The starting design is a 124-residue nanobody set against Bowman-Birk type proteinase inhibitor A4 from Hyacinthus orientalis, and modelling finds no definite way for it to sit on that target. All structures and binding effects described here come from computation, and none has been measured in a laboratory.

Target sequence: WPPVEGRPSCKRCGACTRMWPPEANRCVCDDIVPQCHEGCSKCEKVDTRSGKPLYQCQSFEYYNCAA

Starting nanobody: QVQLQESGGGLVQAGGSLRLSCTTSGFTFSYPSLSWFRQAPGEEREFVGEIYSSGGSTRYADSVKGRFTISRDNAKNTFYLQMNSLKTEDTAVYYCARSRYVVDDDGYSYYGPWGQGTQVTVSS

A model of the two together, with the target as the first chain:
Amino acid sequence: WPPVEGRPSCKRCGACTRMWPPEANRCVCDDIVPQCHEGCSKCEKVDTRSGKPLYQCQSFEYYNCAA
Amino acid sequence: QVQLQESGGGLVQAGGSLRLSCTTSGFTFSYPSLSWFRQAPGEEREFVGEIYSSGGSTRYADSVKGRFTISRDNAKNTFYLQMNSLKTEDTAVYYCARSRYVVDDDGYSYYGPWGQGTQVTVSS
Repeated sequence: WPPVEGRPSCKRCGACTRMWPPEANRCVCDDIVPQCHEGCSKCEKVDTRSGKPLYQCQSFEYYNCAA
Repeated sequence: QVQLQESGGGLVQAGGSLRLSCTTSGFTFSYPSLSWFRQAPGEEREFVGEIYSSGGSTRYADSVKGRFTISRDNAKNTFYLQMNSLKTEDTAVYYCARSRYVVDDDGYSYYGPWGQGTQVTVSS
């Protein structure tokens, strides 16, 4: 798995794999962002009715999840 | 699309307990983070609490801390709000909603889709 220091941040990790050690886990990030991070394989637009283009990465990726 | 349905509301005496359910469907993954809100007549919706999918961590509004507990049952696609030591001021329509977080300069929570709500009435 990739080094922890190089991983994108995620404030609200959703579903995660159940691997050991914890660094081996991939998660779906529930964050809505102005732009999906470069490694996101499934970036979907979210309609927040703000008129501002916003997105969510819906694929399982390696994140640094907030506690 | 994720769909949510609340149930379990009703009439209860002050000091009593009630458990609400939020049944979810339409997920392409395991369970999302989920929040409970409530709305009394003539009031804005008020945050009650939240459970995160990762690790199941919870947080609560100060007005309900120590009295309300959020949990989930992954096998039943259902989240619960256990309400204990109910007060008349807890009378409201209770809603569940998917929680996400908008990460921009300020950062804020984004809620939706919403359930249709379930009425809780606490009598004195």

Residues are numbered sequentially along each chain, not by an antibody scheme. Mutations always belong to the binder, whose recognition loops are CDR1, CDR2 and CDR3, and target residues are identified as such.

The first trial combines S54D in CDR2 with R100H and S109D in CDR3, and gives about the same predicted affinity as the start. Adding two carboxylates and removing an arginine makes the loops more negative, but neither version settles into a reliable pose. The starting design is retained.

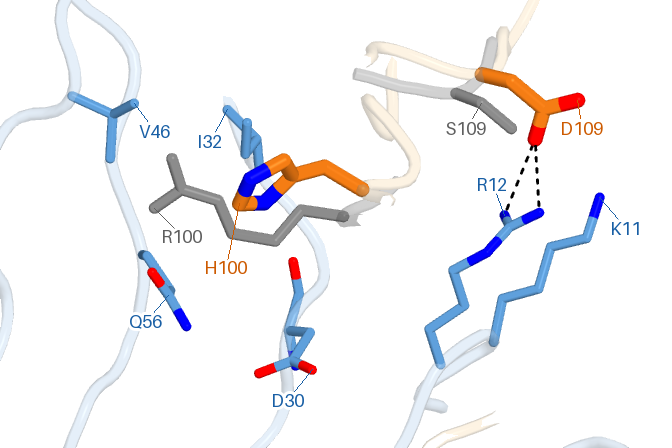
R100H and S109D with target R12, D30, I32 and V46, showing old side chains in gray, new ones in orange and target residues in blue. These views use one predicted model apiece and draw its polar contacts as dashes; the description keeps to bonds found in a majority of the models.

Engineered into the starting design, the CDR3 mutation Y110Q loosens predicted binding. An aromatic ring gives way to a flexible amide, but with no dependable pose before or after, contacts cannot explain the loss. Tyrosine stays.

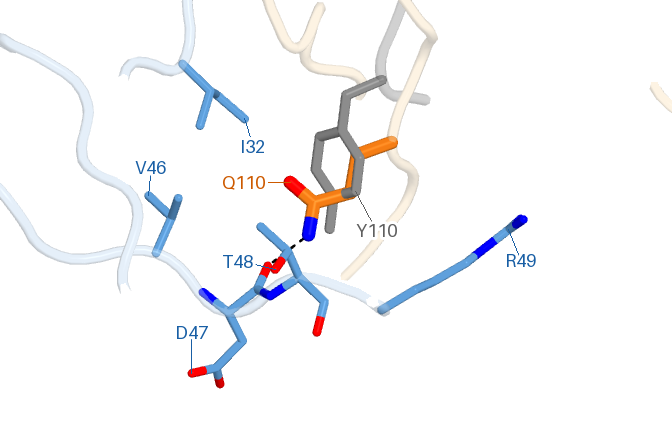
Y110Q with target I32, V46, D47, T48 and R49.

Checked in silico, Y52R and G55M in CDR2 with R100L in CDR3 look like a large upgrade. The binder now has a defined seat. Its L100 rests against target I32 and V46, M55 lies on target G14, and R52 runs alongside target R12 despite their like charges. Leucine plausibly suits the aliphatic patch better than arginine, whose charge is costly to bury, although the trial cannot apportion credit. All three mutations enter the best design so far.

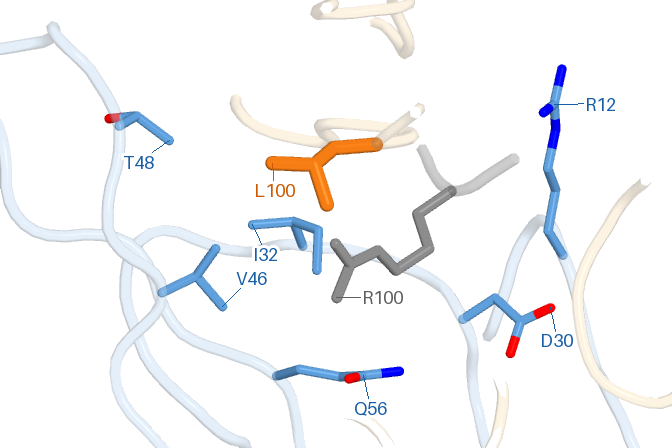
R100L with target I32, V46, T48 and Q56.

Assessed with T28L, S54D and L100H, the binder is predicted to fall far short of the best design so far, and its pose becomes uncertain. Previously T28 in CDR1 made a backbone hydrogen bond to target Q58, and S54 grazed target G14 and A15. Polar histidine may be a poor substitute for leucine against target I32 and V46, but either companion mutation could contribute. The set is discarded.

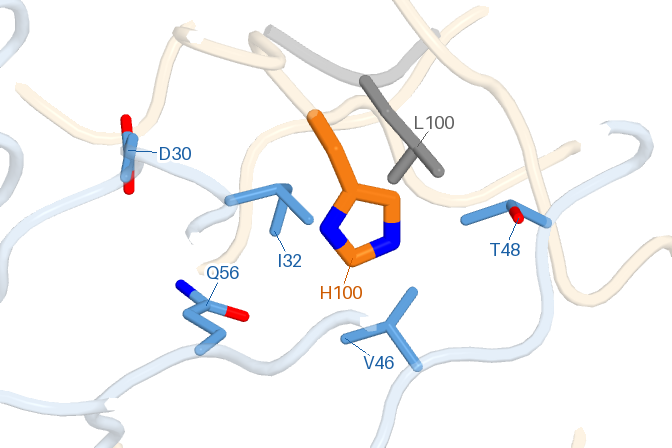
L100H with target D30, I32, V46 and T48.

The computed outcome of R52Y, Y101R and S109D is a large loss, with no clear placement remaining. Binder Y101 had lain against target R12 while its main chain hydrogen-bonded to that of target I32, so an arginine here could meet charge repulsion. The same trial removes R52, another neighbour of target R12, and puts a charge at position 109, which had no lasting contact. The causes cannot be separated, and none of these mutations is kept.

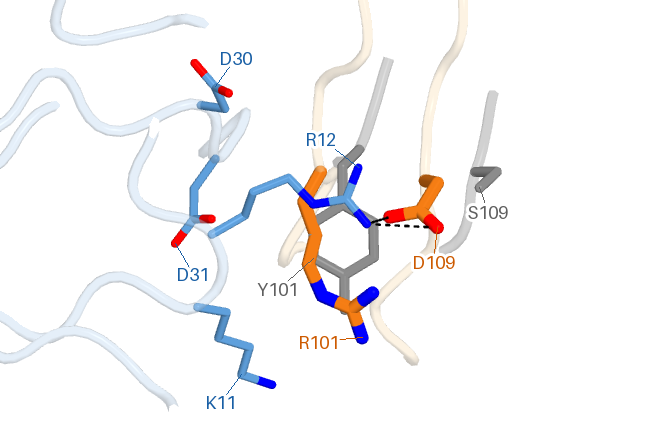
Y101R and S109D with target K11, R12, D30 and D31.

The variant carrying S54L, Y101L and D104Y shows a steep drop in predicted affinity and is set aside. It no longer docks in a defined way. Leucine lacks the flat ring that Y101 offered target R12, and tyrosine cannot reproduce the salt bridge from D104 to target K52. Either loss might matter, as might the added bulk at binder position 54.

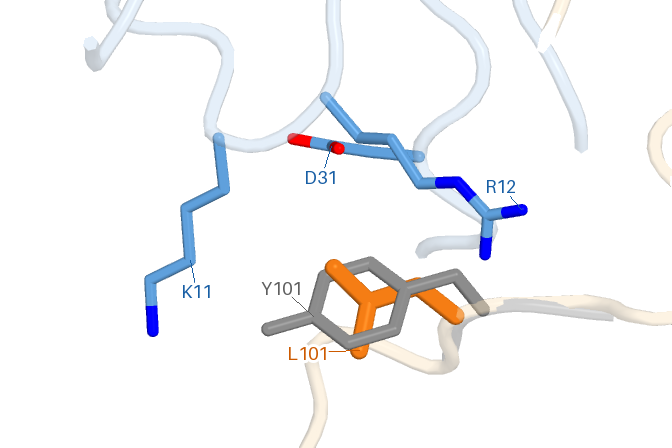
Y101L with target K11, R12 and D31.

Built into the best design so far, P32S, M55G and V102I leave predicted binding about where it was. Binder position 32 makes no persistent contact in either form. G55 only brushes target A15 where methionine covered target G14, and I102 touches target I32 where valine also reached target L54. In CDR1, Y31 gains contacts with target Q56 and Q58 as T28 and F29 lose theirs. The methionine thus seems dispensable in this combination, but the variant is not adopted.

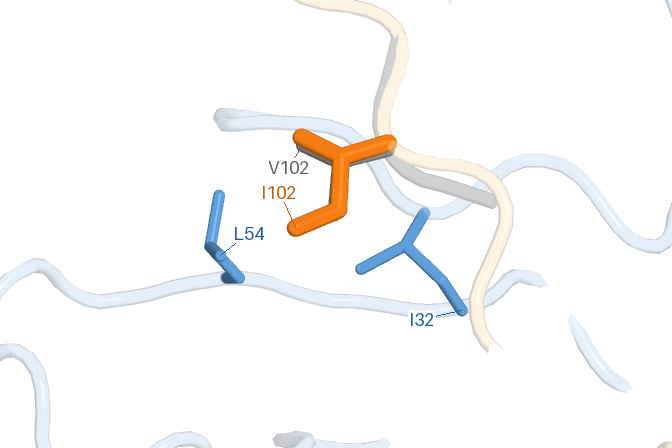
V102I with target I32 and L54.

In the model, T28M, E50Q and R98Y look like a severe downgrade, and are rejected. The binder loses its defined pose, in which R98 hydrogen-bonded to the backbone of target D47, the T28 backbone bonded to target Q58, and E50 skimmed target R12. Tyrosine may be unable to imitate arginine as a long, flexible donor, though that mutation is not tested alone.

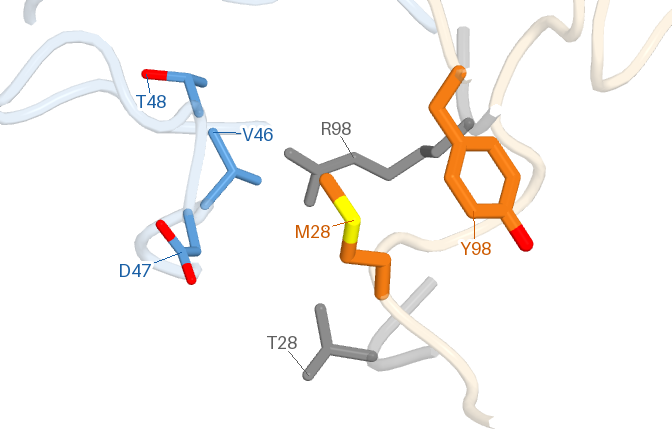
R98Y and T28M with target V46, D47 and T48.

With D104V as its only mutation, the binder is predicted to underperform the best design so far. Valine still rests on target P34, but the salt bridge to target K52 is gone. New contacts from binder S53 to target D30 and from M55 to target A15 do not make up the difference. The likely inference is that this CDR3 position contributes through its charge, and aspartate stays.

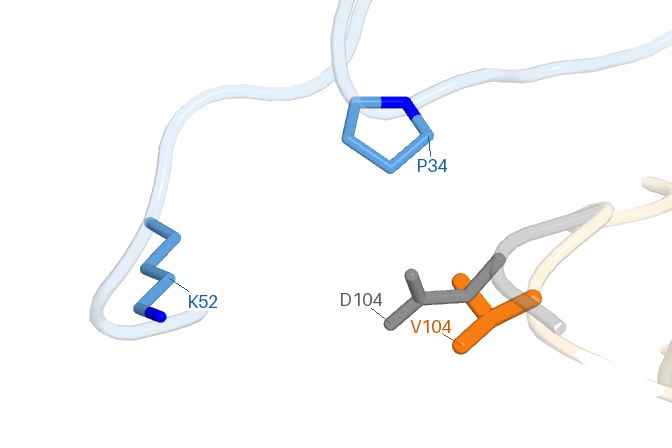
D104V with target P34 and K52.

The predicted result of F29Q, S109D and G112Q is improved engagement. Q29 keeps the contact that phenylalanine had with target V46 and uses its amide to hydrogen-bond with target Q56. Two idle CDR3 positions find partners: D109 forms a salt bridge with target R12, and Q112 leans on target R49. Binder T28 now bonds to the backbone of target K45, S30 takes over the bond to target Q58, and the charge of R52 no longer crowds target R12. All three mutations are carried forward and share the credit.

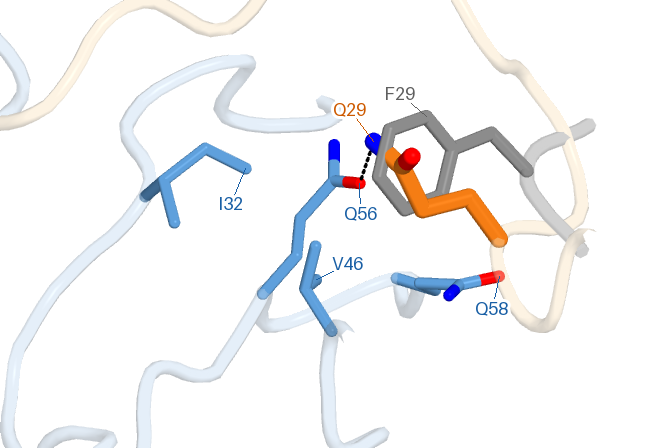
F29Q with target I32, V46, Q56 and Q58.

Combining Q29N, S54N and Y101D brings a large loss of predicted affinity, with no trustworthy pose. The mutations shorten the side chain that reached target Q56, replace a serine that now hydrogen-bonds to target D30, and remove the ring lying on target R12. Aspartate might seem a natural partner for that arginine, but target D30 and D31 are close by and could repel it. The variant is dropped.

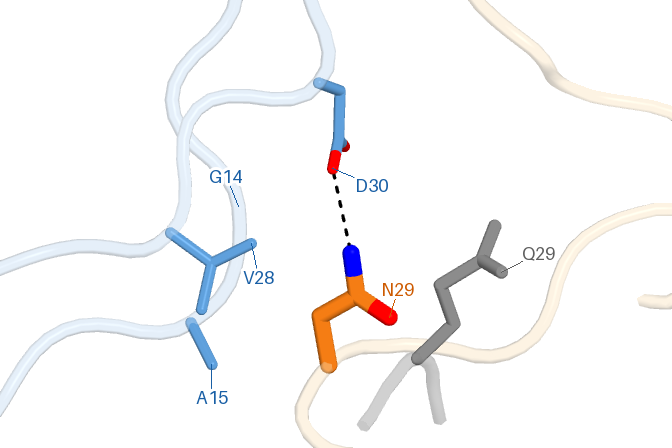
Q29N, with the old binder laid onto the new pose and target G14, A15, V28 and D30 drawn.

Introduced alone into the best design so far, V102I tightens predicted binding and is kept. Valine sat against target L54, whereas isoleucine lightly touches target I32 and L54. A slightly larger aliphatic group is reasonable between these hydrophobic residues, but such faint contacts do not explain the gain. The same mutation earlier gave parity with other companions and a different background, which shows how little a grouped trial says about any one member.

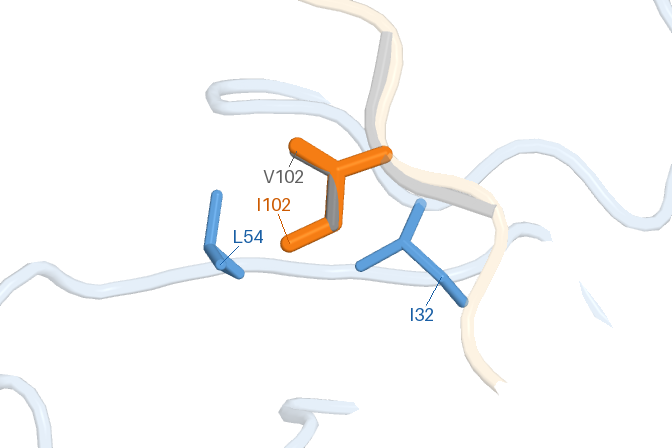
V102I with target I32 and L54.

Examined computationally, Q29N, M55Q and D109E look like a downgrade. Q55 still lies on target G14 and E109 still pairs with target R12. The shorter N29, however, leaves target V46 and gives up the hydrogen bond to target Q56, while binder T28, S30 and Y31 lose their holds on target K45, Q58 and V28. This pattern suggests that reach at position 29 helps seat CDR1, without proving it. The mutations are not retained.

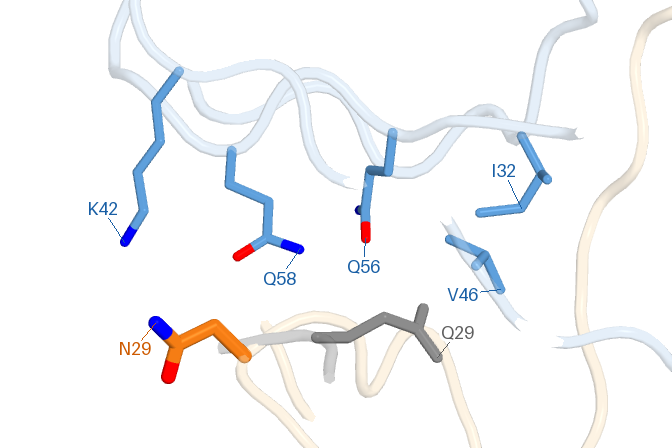
Q29N with target K42, V46, Q56 and Q58.

Evaluated with Q29S, R98L and Y101W, the binder is expected to trail the best design so far by a wide margin. Tryptophan preserves the main-chain bond to target I32 and adds a hydrogen bond to target D31, though it loses target K11. L98 cannot donate to the backbone of target D47, and S29 trades target V46 and Q56 for a bond to target Q58. Binder R52 also releases the backbone of target C13. The new bonds apparently fail to repay the old, and the set is discarded.

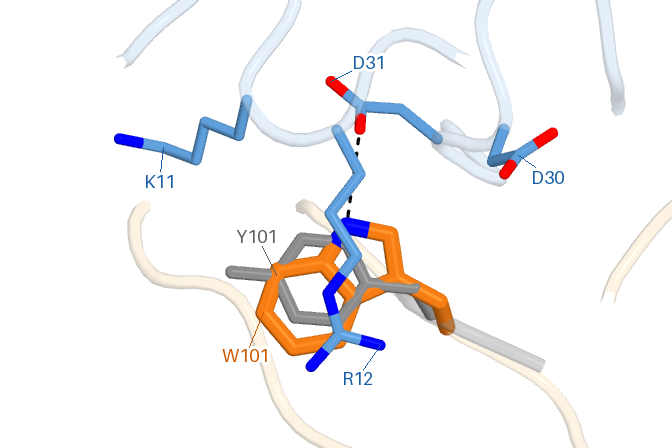
Y101W with target K11, R12, D30 and D31.

The modelled outcome of Q29Y, Y101D and G107E is a heavy loss, leaving the binder without a settled position. Position 29 exchanges its amide for a bulky ring, while position 101 loses the ring that spanned target K11, R12 and D31. G107 had only grazed target K11, but replacing glycine may also restrict the shape of CDR3. Adding acids near basic residues is evidently no guarantee, and nothing is carried forward.

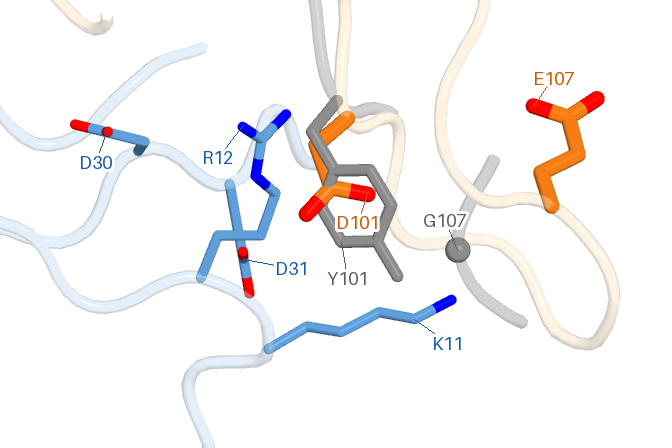
Y101D and G107E with target K11, R12, D30 and D31.

For the variant with S30Y, R52N and P113D, predicted affinity falls sharply. In the best design so far, R52 lies along target R12, hydrogen-bonds to the backbone of target C13 and forms a salt bridge with target D30. The short, neutral asparagine manages only a hydrogen bond to that aspartate, a plausible source of the loss. Y30 keeps the backbone bond to target Q58 and D113 just reaches target R49, but L100 leaves target I32 and D104 parts from target K52. The variant is rejected.

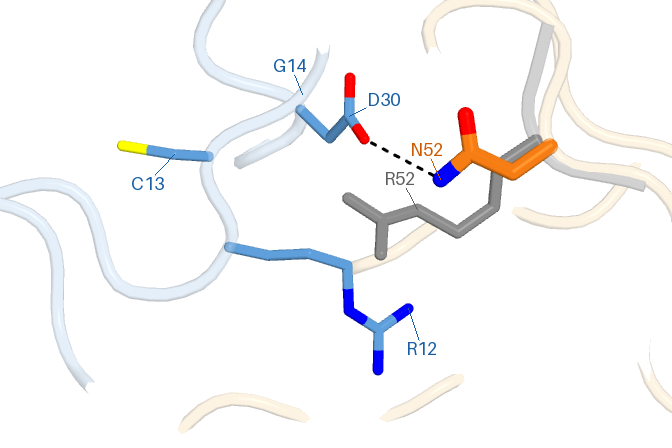
R52N with target R12, C13, G14 and D30.

Placed in the best design so far, M55G, L100F and Q112E weaken predicted binding. Locally CDR3 gains: F100 and E112 both extend onto target T48, and E112 bonds to the backbone of target R49. Yet G55 gives up target G14, and CDR1 exchanges its hydrogen bonds to target K45, Q56 and Q58 for bonds to target E44. The larger ring may displace that neighbouring loop, though its effect is not isolated. None of the mutations is kept.

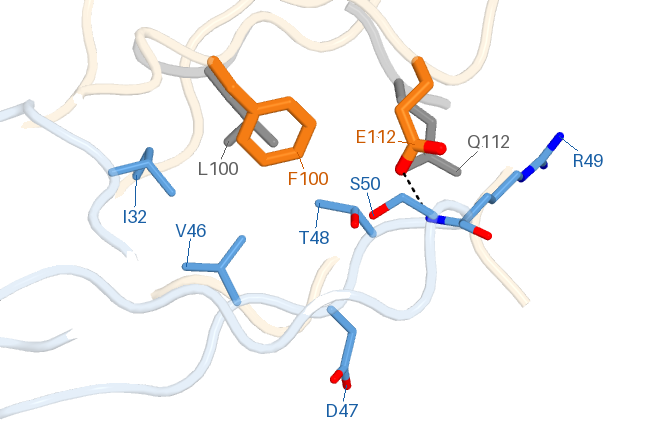
Q112E and L100F with target I32, V46, T48 and R49.

Tested in silico, S54I, M55W and L100I look like a major downgrade. Serine had hydrogen-bonded to target D30 and, backbone to backbone, to target A15, whereas I54 merely rests on the alanine. W55 moves onto target A15, C16 and R18, and I100 keeps target I32 but loses target V46. The D104 bridge to target K52 also breaks. Extra bulk in CDR2 and altered branching at position 100 may each shift the fit, and the set is abandoned.

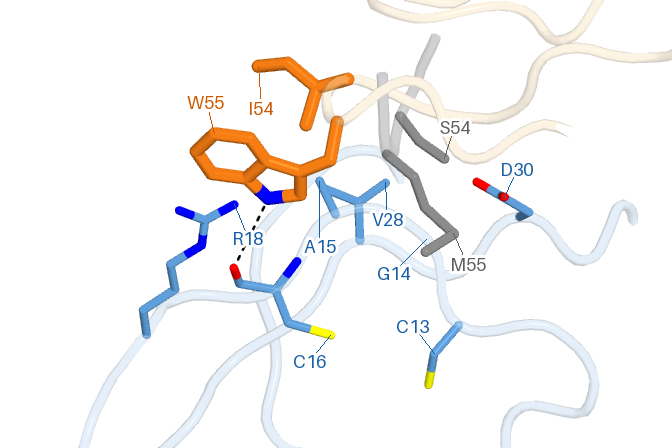
M55W and S54I with target G14, A15, C16, R18 and D30.

Assessed with P113E alone, the binder is predicted to underperform the best design so far. Proline has no regular target contact, while glutamate lies against target T48 and R49 and bonds to the latter's backbone. Elsewhere, however, L100 leaves target V46, and D104 and D109 lose their salt bridges, although binder E50 picks up target R12. Proline probably helps hold CDR3 in shape, an idea consistent with the earlier trial containing P113D, and it stays.

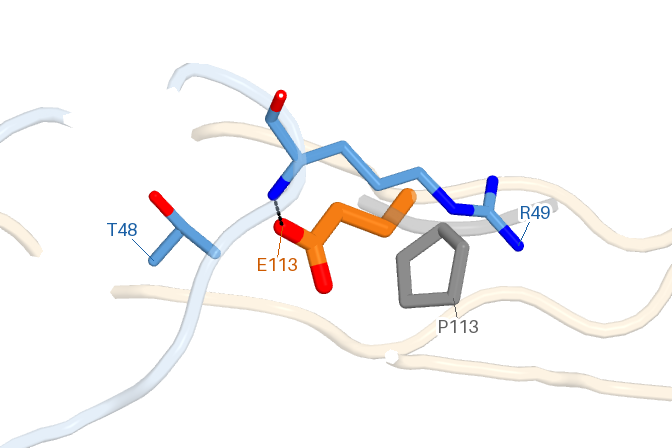
P113E with target T48 and R49.

The best design overall emerges from the twelfth trial and carries F29Q, Y52R, G55M, R100L, V102I, S109D and G112Q. It is predicted to bind far better than the start, through a confidently modelled interface.

Final nanobody: QVQLQESGGGLVQAGGSLRLSCTTSGFTQSYPSLSWFRQAPGEEREFVGEIRSSMGSTRYADSVKGRFTISRDNAKNTFYLQMNSLKTEDTAVYYCARSLYIVDDDGYDYYQPWGQGTQVTVSS

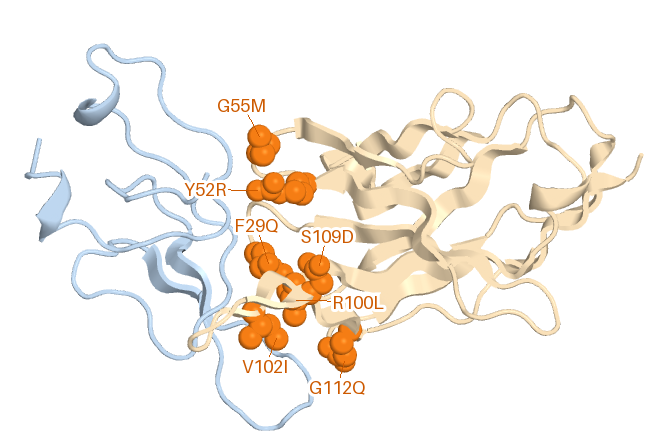
The whole final complex, with the target in pale blue, the binder in pale orange and side chains that differ from the start as orange spheres.

Against this target, the predictions favor a CDR3 with a hydrophobic centre and well-placed charges around it. Binder L100 covers target I32 and V46, Y101 spreads over target K11, R12 and D31, and isoleucine is preferred to valine at 102. The main chains of Y101 and V103 pair with that of target I32. Around this centre, the models favor aspartate at 104 for target K52, an acid at 109 for target R12, arginine at 98 for the backbone of target D47, and glutamine at 112 against target R49.

In the other loops they favor polar side chains of suitable length: glutamine at 29 to reach target V46 and Q56, arginine at 52 for target C13 and D30, and a small serine at 54 beside target A15 and D30. Most of these preferences rest on grouped mutations, so those isolated at binder positions 102, 104 and 113 are the firmest. The predictions discourage charged or aliphatic replacements for Y101, shortening Q29 or R52, enlarging S54, neutralizing D104 and replacing P113 with an acid. They also discourage new local contacts that come at the expense of the CDR1 hydrogen bonds or the CDR3 salt bridges.